Fitting a nanobody to a PIN domain

A surface that mixes arginines with small and branched hydrophobic residues poses a problem of water. Covering the nonpolar groups is favorable, but every charge or backbone group buried along with them needs a new partner. The site considered here, on a PIN domain-containing protein from Xanthomonadales, was such a surface. Nothing was measured: all structures were predictions, and every binding outcome was inferred from them.

The target sequence was: MSAQPPRIVLDSNVCLDLFAFQAPDLAPLLAALHSGAIEAVTDVECRAEWQRVLTYPQLKLDPAARERSLLDYDRWLRVLAHDADAQTVALPRCADPDDQKFLELALAANARWLLTRDHALLVLGRRTARAGLFEILTARAWVALRNLRGDTATPA

The starting nanobody was: QVQLVESGGGLVQAGASLRLSCAASGSGLDLDPNVMGWYRQAPGKQRELVAAISIYTGGTNYADSVKGRFTISRDRAKNMVYLQMNSLKPEDTAVYYCNFILDEDYDNGGSWGQGTQVTVSS

Folding the sequences together gives this model.
Amino acid sequence: MSAQPPRIVLDSNVCLDLFAFQAPDLAPLLAALHSGAIEAVTDVECRAEWQRVLTYPQLKLDPAARERSLLDYDRWLRVLAHDADAQTVALPRCADPDDQKFLELALAANARWLLTRDHALLVLGRRTARAGLFEILTARAWVALRNLRGDTATPA
Amino acid sequence: QVQLVESGGGLVQAGASLRLSCAASGSGLDLDPNVMGWYRQAPGKQRELVAAISIYTGGTNYADSVKGRFTISRDRAKNMVYLQMNSLKPEDTAVYYCNFILDEDYDNGGSWGQGTQVTVSS
Repeated sequence: MSAQPPRIVLDSNVCLDLFAFQAPDLAPLLAALHSGAIEAVTDVECRAEWQRVLTYPQLKLDPAARERSLLDYDRWLRVLAHDADAQTVALPRCADPDDQKFLELALAANARWLLTRDHALLVLGRRTARAGLFEILTARAWVALRNLRGDTATPA
Repeated sequence: QVQLVESGGGLVQAGASLRLSCAASGSGLDLDPNVMGWYRQAPGKQRELVAAISIYTGGTNYADSVKGRFTISRDRAKNMVYLQMNSLKPEDTAVYYCNFILDEDYDNGGSWGQGTQVTVSS
């Protein structure tokens, strides 16, 4: 009987790197999703942010890339229902209130990791880890702990 | 801002051992992500990550070129990270740096220390 895969929460900026930009150095993270070694989770509020982010003009996404990114997200992230404010007493406060929902999701899902590029979230990682909740890492740090083999990205 | 100071390098013969130390200091010591790495850069080459450690969980990983010879470790009480380098080869000659693995914008985030030179003669 196989154990359930550990859960992971992906901030919108990590989802952009995976699905919209297809960053080669994150290929091991994408492979872990595809193989079922990890289960990525989202909720209605985090998914709504994803939909908004894909419309930002500065990303310069053409309509096909936007549609593919929407489909990939929905294929690989499982939407969870949870009480938005339940069991948030143990969570640190994020300086960016728009990011607090990712902490709440990670707690509610019993995730092992929250991946992000946002410094406002990353600085909370020691506190969440010491509280026994989850780690907050960059996607590159997560990959480094799982795969230093192969040339994942030599900058041109 | 976090400051990183590498030490413990030197000139040694092939087959010798060295132990590198990385001291992390500065404001907000608990503000950064929990993963640190040791990198090295040989002349004319790109900086490469050779070992990584989760500060909180102790999980580690190594590049194939150093696996079995190098060991990364941490001392959370002293805010120190170490790299034990055994069975050194001339190919290990490089300046060694430690850093948090933070941000792709800076190739591995954060500011870099001056590093510590390791030279392995045959």

Residues were numbered sequentially along each chain, not by an antibody scheme. Every swap was made in the nanobody, and each mutant was compared with the parent sequence, the best design up to that point.

The first mutant changed L to D at position 29, V to E at 35 and Y to V at 56, and was predicted to be strongly deleterious. V35 in CDR1 had rested against target A141 and L145, and Y56 in CDR2 against target A129 and R130. The mutant could not be placed reliably. A carboxylate facing nonpolar residues was one plausible cause.

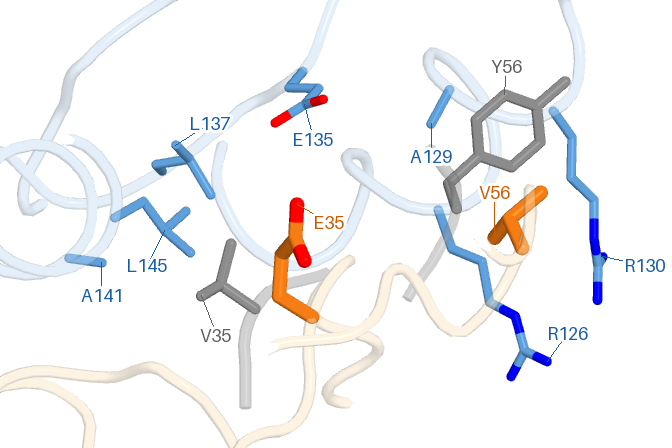
V to E at 35 and Y to V at 56 near target A129, R130, A141 and L145, with old side chains gray, new ones orange and target residues blue. Here and below, any dashes link polar atoms that lie close in one sampled model; a bond that most other predictions lack is treated as absent in the text.

Swapping S to E at position 54 and L to I at 102 was predicted to be severely damaging. S54 had hydrogen-bonded to target E135, while L102 had only grazed target T138. No dependable complex emerged, perhaps because one acid would now have faced another.

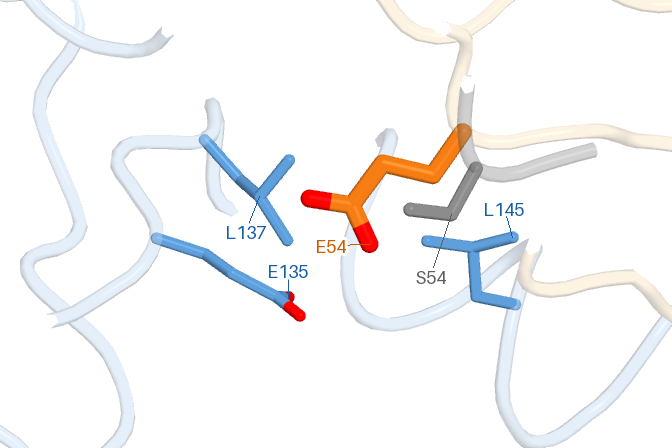
S to E at 54, with target E135, L137 and L145.

A single swap, L to G at position 102, was predicted to be beneficial. Neither residue made much contact from this CDR3 position. Nanobody I101 lost its backbone hydrogen bond to target T138, while nanobody D32 gained packing against target V123. Glycine may have helped by letting the loop settle differently. This mutant became the parent sequence.

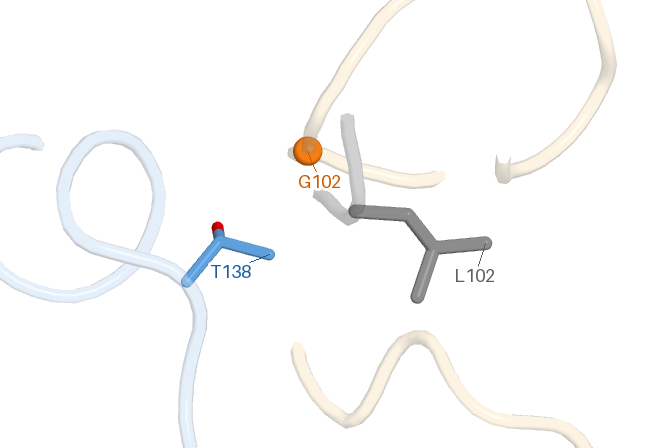
L to G at 102, beside target T138.

With D to Y at position 30, D to N at 32 and V to I at 35, the nanobody was predicted to bind much more weakly. D30 had formed a salt bridge with target R126, D32 had hydrogen-bonded to target H119, and V35 had lain against target A141 and L145. No reliable arrangement was found, and the loss of charge could not be separated from the added bulk.

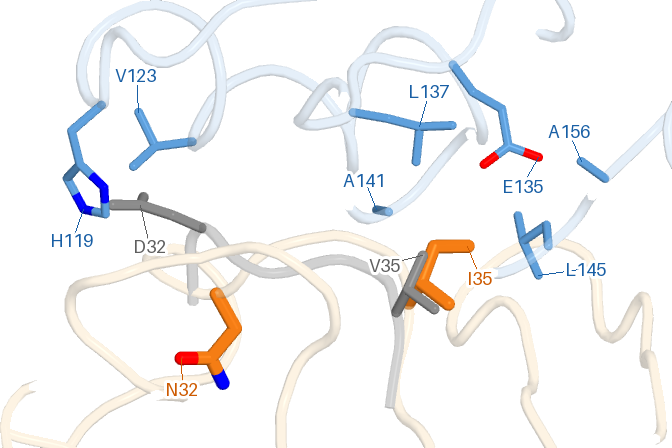
V to I at 35 and D to N at 32, with target H119, V123, A141 and L145.

The mutant carrying D to N at position 30 and G to S at 59 was inferior by the score. The salt bridge to target R126 dwindled to a glancing contact, and the nanobody shifted. Position 59 only brushed target L145 before and after, so the missing charge was the likelier explanation.

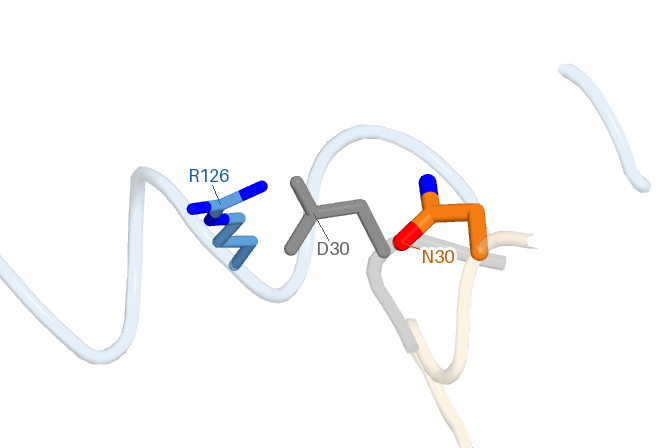
D to N at 30, beside target R126.

Changing A to S at position 52, Y to F at 56 and G to R at 59 was predicted to be highly deleterious. S52 hydrogen-bonded to the backbone of target A144, where alanine had packed, F56 kept the tyrosine's partners, and R59 made little contact. However, the nanobody moved and its D32 left target V123. The local contacts did not explain so large a decline.

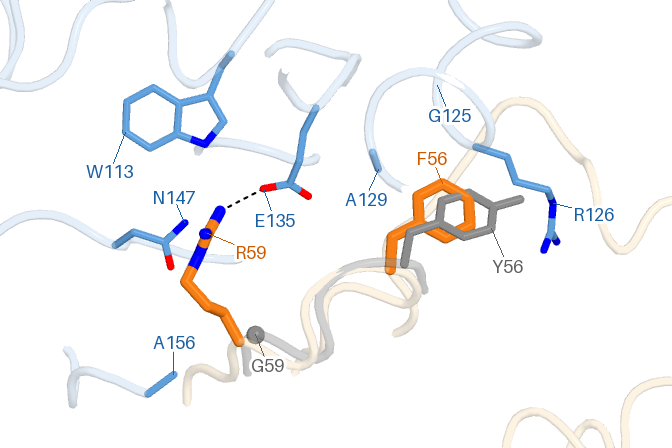
Y to F at 56 and G to R at 59, with target G125, R126, A129 and N147.

On its own, G to N at position 102 was predicted to be damaging. Asparagine, like glycine, only skimmed the target, but the nanobody shifted, and its D32 and Y106 lost their packing on target V123 and H119, respectively. This suggested that position 102 acted through loop shape.

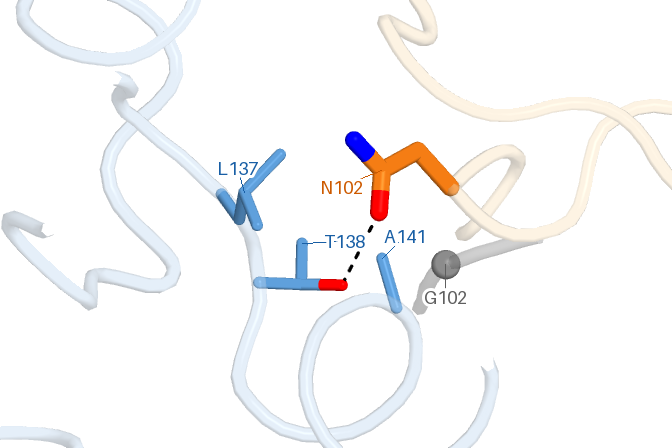
G to N at 102, with target L137, T138 and A141.

Pairing T to G at position 57 with G to Y at 102 gave a mutant far inferior by the score. Removing the threonine side chain gave up packing against target E135. Y102 hydrogen-bonded to target R140 through its backbone, but its ring found no steady partner. Either swap could have been responsible.

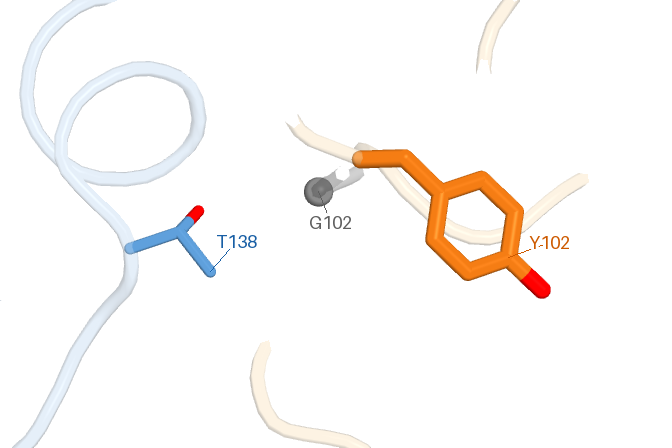
G to Y at 102, beside target T138.

The combination of D to G at position 32, G to R at 59 and D to F at 103 was predicted to be advantageous. D103 had leaned on target R117; in the shifted complex, F103 covered target H119, L122 and V123, and its backbone bonded to H119. G32 exchanged the aspartate's contacts for a backbone-to-backbone hydrogen bond with target V123, while R59 lay near the like charges of target R112 and R146. Burying an aromatic ring plausibly helped, though no mutant isolated it. All three swaps entered the parent sequence.

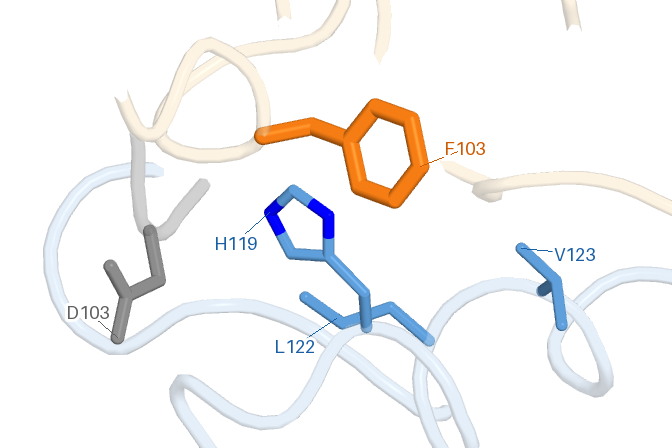
D to F at 103, with target H119, L122 and V123 and the old nanobody laid onto the new pose.

Much weaker binding was predicted for L to R at position 29, S to N at 54 and I to V at 101. R29 had no steady partner, and N54 preserved the hydrogen bond to target E135. V101 still met target A141 but lacked the isoleucine's packing on target R140 and backbone bond to target T138. CDR1 also lost hydrogen bonds, so the disturbance extended beyond the swapped positions.

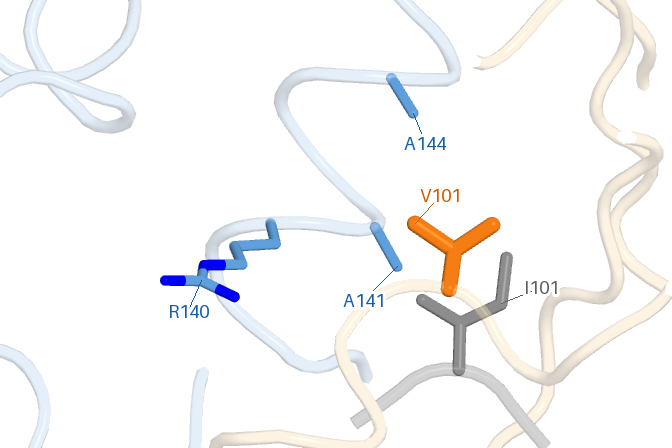
I to V at 101, with target R140, A141 and A144.

Swapping L to I at position 31, G to N at 32 and E to D at 104 was predicted to be very damaging. All three positions fell out of steady contact as the nanobody moved. Gone were the backbone bond from G32 to target V123 and the salt bridge from E104 to target R140. Aspartate kept the charge but may have lacked the reach.

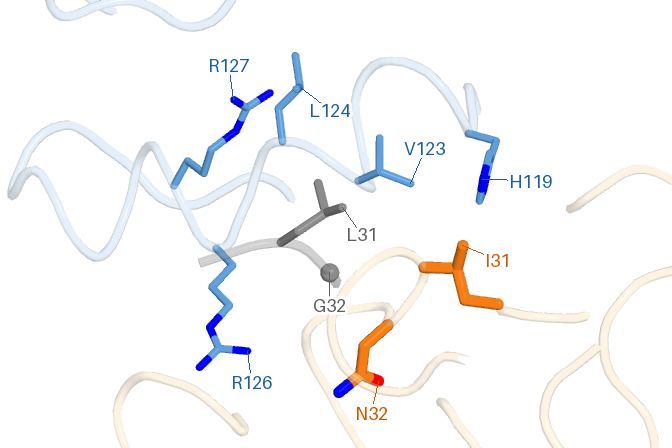
G to N at 32 and L to I at 31, with target H119, V123, R126 and R127.

A mutant with I to M at position 53, N to G at 61 and N to S at 108 was markedly inferior by the score. I53 and N108 had made little or no contact, whereas N61 had hydrogen-bonded to the backbone of target A144 and packed against target L145. Glycine did neither, and losing that anchor may have caused the accompanying shift.

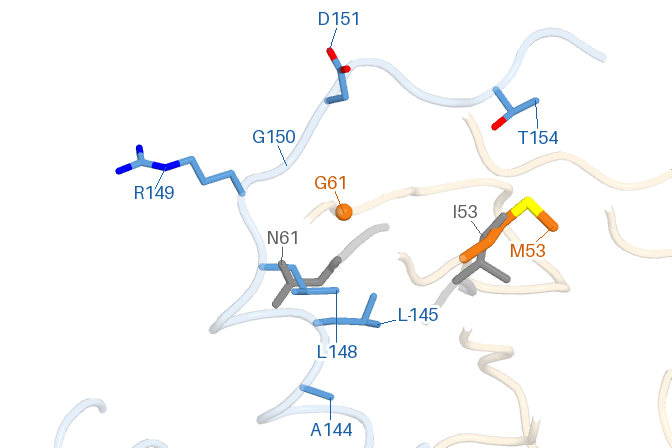
N to G at 61 and I to M at 53, with target A144, L145, L148 and R149.

The swap of P to L at position 33 was predicted to be deleterious. The proline's backbone had accepted a hydrogen bond from target R126, but leucine held no steady contact. In the shifted complex, nanobody G32, N34 and S54 also lost hydrogen bonds. Proline may have braced CDR1 for that particular arrangement.

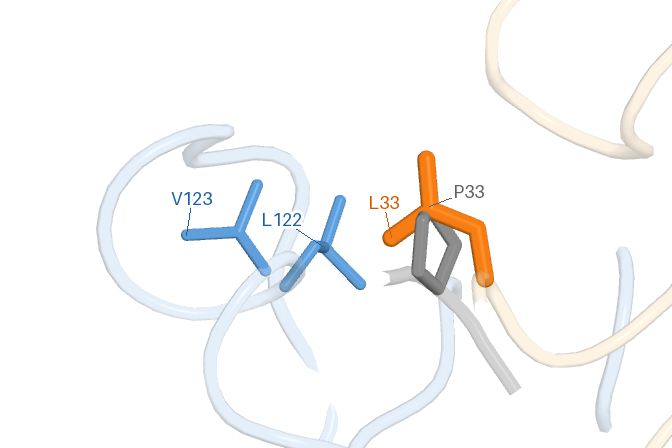
P to L at 33, with target L122 and V123.

When P to L at position 33 was combined with G to P at 109, the nanobody was predicted to bind more tightly. The same hydrogen bonds were lost, and L33 only grazed target H119. This time, however, the backbone of nanobody L31 bonded to target H119, and nanobody N34 to the backbone of target I136. Comparison with the preceding mutant assigned the difference to P109, at least alongside L33. Having no steady target contact, it presumably acted by restricting CDR3. Both swaps were carried forward.

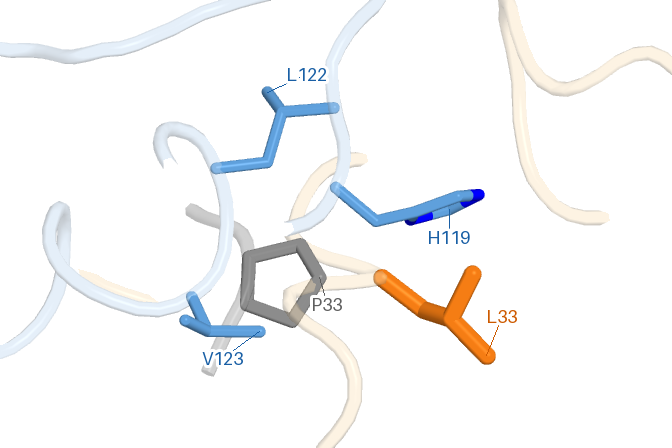
P to L at 33, with target H119, L122 and V123.

Changing N to R at position 61 and G to D at 102 was predicted to be strongly damaging. R61 traded the bond to target A144 for one to the backbone of target R146, bringing two positive charges close. D102 lost the backbone bond that glycine by then made to target T138. A new salt bridge between nanobody D105 and target R140 evidently did not compensate.

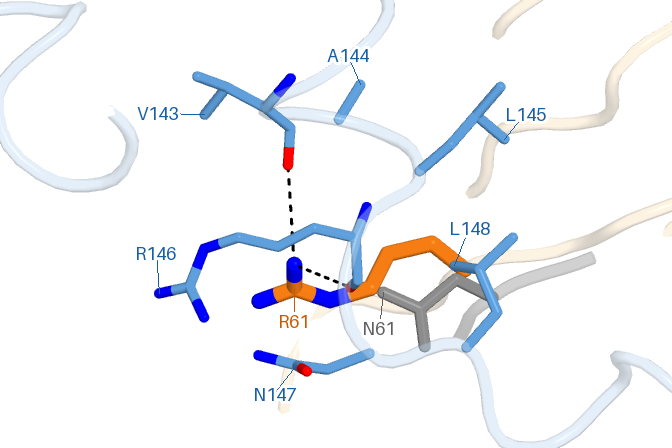
N to R at 61, with target A144, L145, R146 and L148.

The set of D to S at position 30, N to W at 34 and N to D at 61 was far inferior by the score. Position 30 had little contact left to lose, but W34 gave up the bond to the backbone of target I136. D61 formed a salt bridge with target R149 in place of contacts with target A144, L145 and L148. The ion pair was probably a poor exchange for two amides matched to the target backbone.

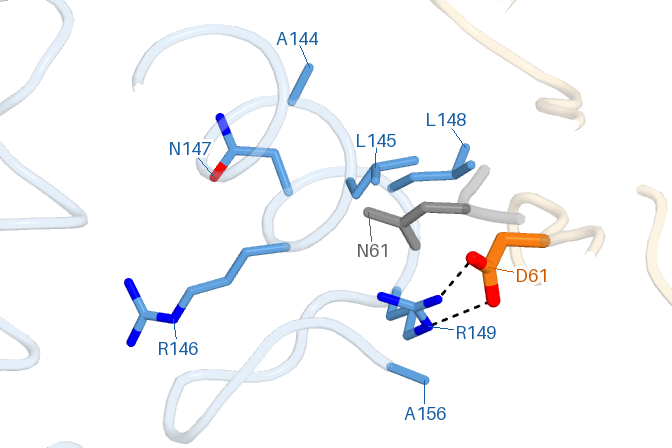
N to D at 61, with target A144, L145, L148 and R149.

Swapping A to R at position 52 and I to L at 53 was predicted to be severely deleterious. A52 had sat against target A144, while I53 had scarcely reached target L145. The mutant yielded no trustworthy complex, probably because arginine could not fit where a methyl group had.

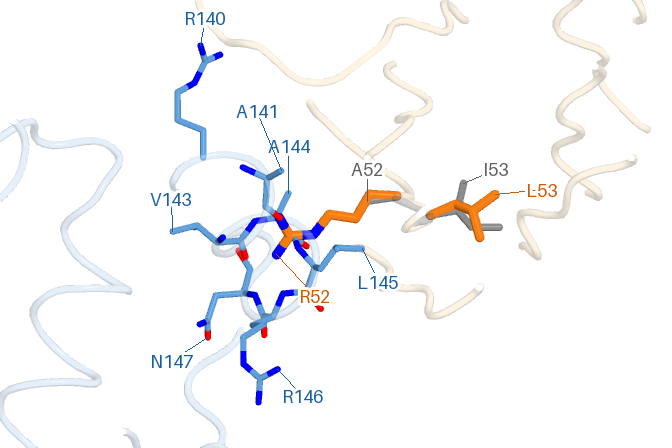
A to R at 52 and I to L at 53, laid onto the earlier pose near target A141, A144 and L145.

A nanobody with L to D at position 31, T to Q at 60 and I to L at 101 was predicted to bind far more weakly. D31 lost the backbone bond to target H119, and position 60 remained peripheral. L101 added target A141 to its packing on A144, but nanobody F103 came away from target H119 and T138, and nanobody D107 lost its salt bridge to target R140. These wider losses seemed to outweigh the local gain.

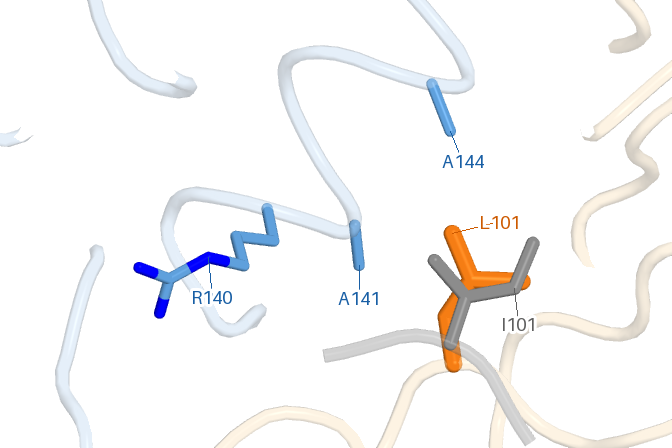
I to L at 101, with target R140, A141 and A144.

The best design was far superior to the start by the score and had a confidently predicted interface. It carried D to G at 32, P to L at 33, G to R at 59, L to G at 102, D to F at 103 and G to P at 109.

Its sequence was: QVQLVESGGGLVQAGASLRLSCAASGSGLDLGLNVMGWYRQAPGKQRELVAAISIYTGRTNYADSVKGRFTISRDRAKNMVYLQMNSLKPEDTAVYYCNFIGFEDYDNPGSWGQGTQVTVSS

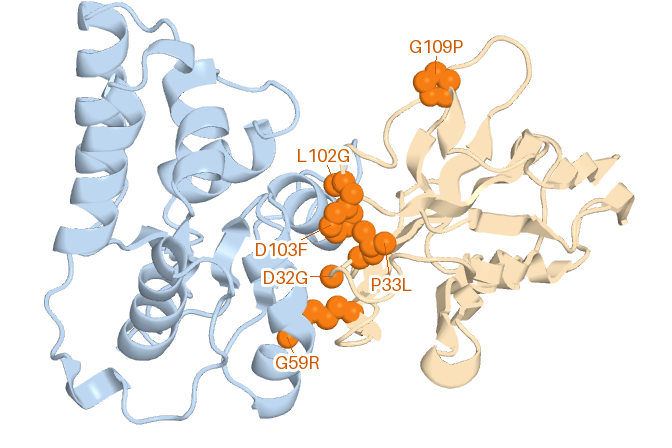
The whole final complex, with the target pale blue, the nanobody pale orange and side chains that differ from the start as orange spheres.

The predictions favored a binder that covered target A141, A144, L145 and L148 with small or aliphatic side chains, supplied by V35, L49, A52 and I101. They favored neutral amides at nanobody positions 34 and 61, bonded to the backbone of target I136 and A144, and aromatic rings at 56 and 103, against target R126 and H119. Nanobody R59 and D107 completed the interface with salt bridges to target E135 and R140. Loop shape appeared to matter too, with glycine preferred at 102 and proline at 109 when leucine occupied 33.

Mutants that put charge at nanobody positions 35, 52, 54 or 61, or restored a side chain at 102, were disfavored, although most carried other swaps that may have shared the blame. Across the series, the predictions argued against accepting a new hydrogen bond or salt bridge without checking which contacts had been lost elsewhere.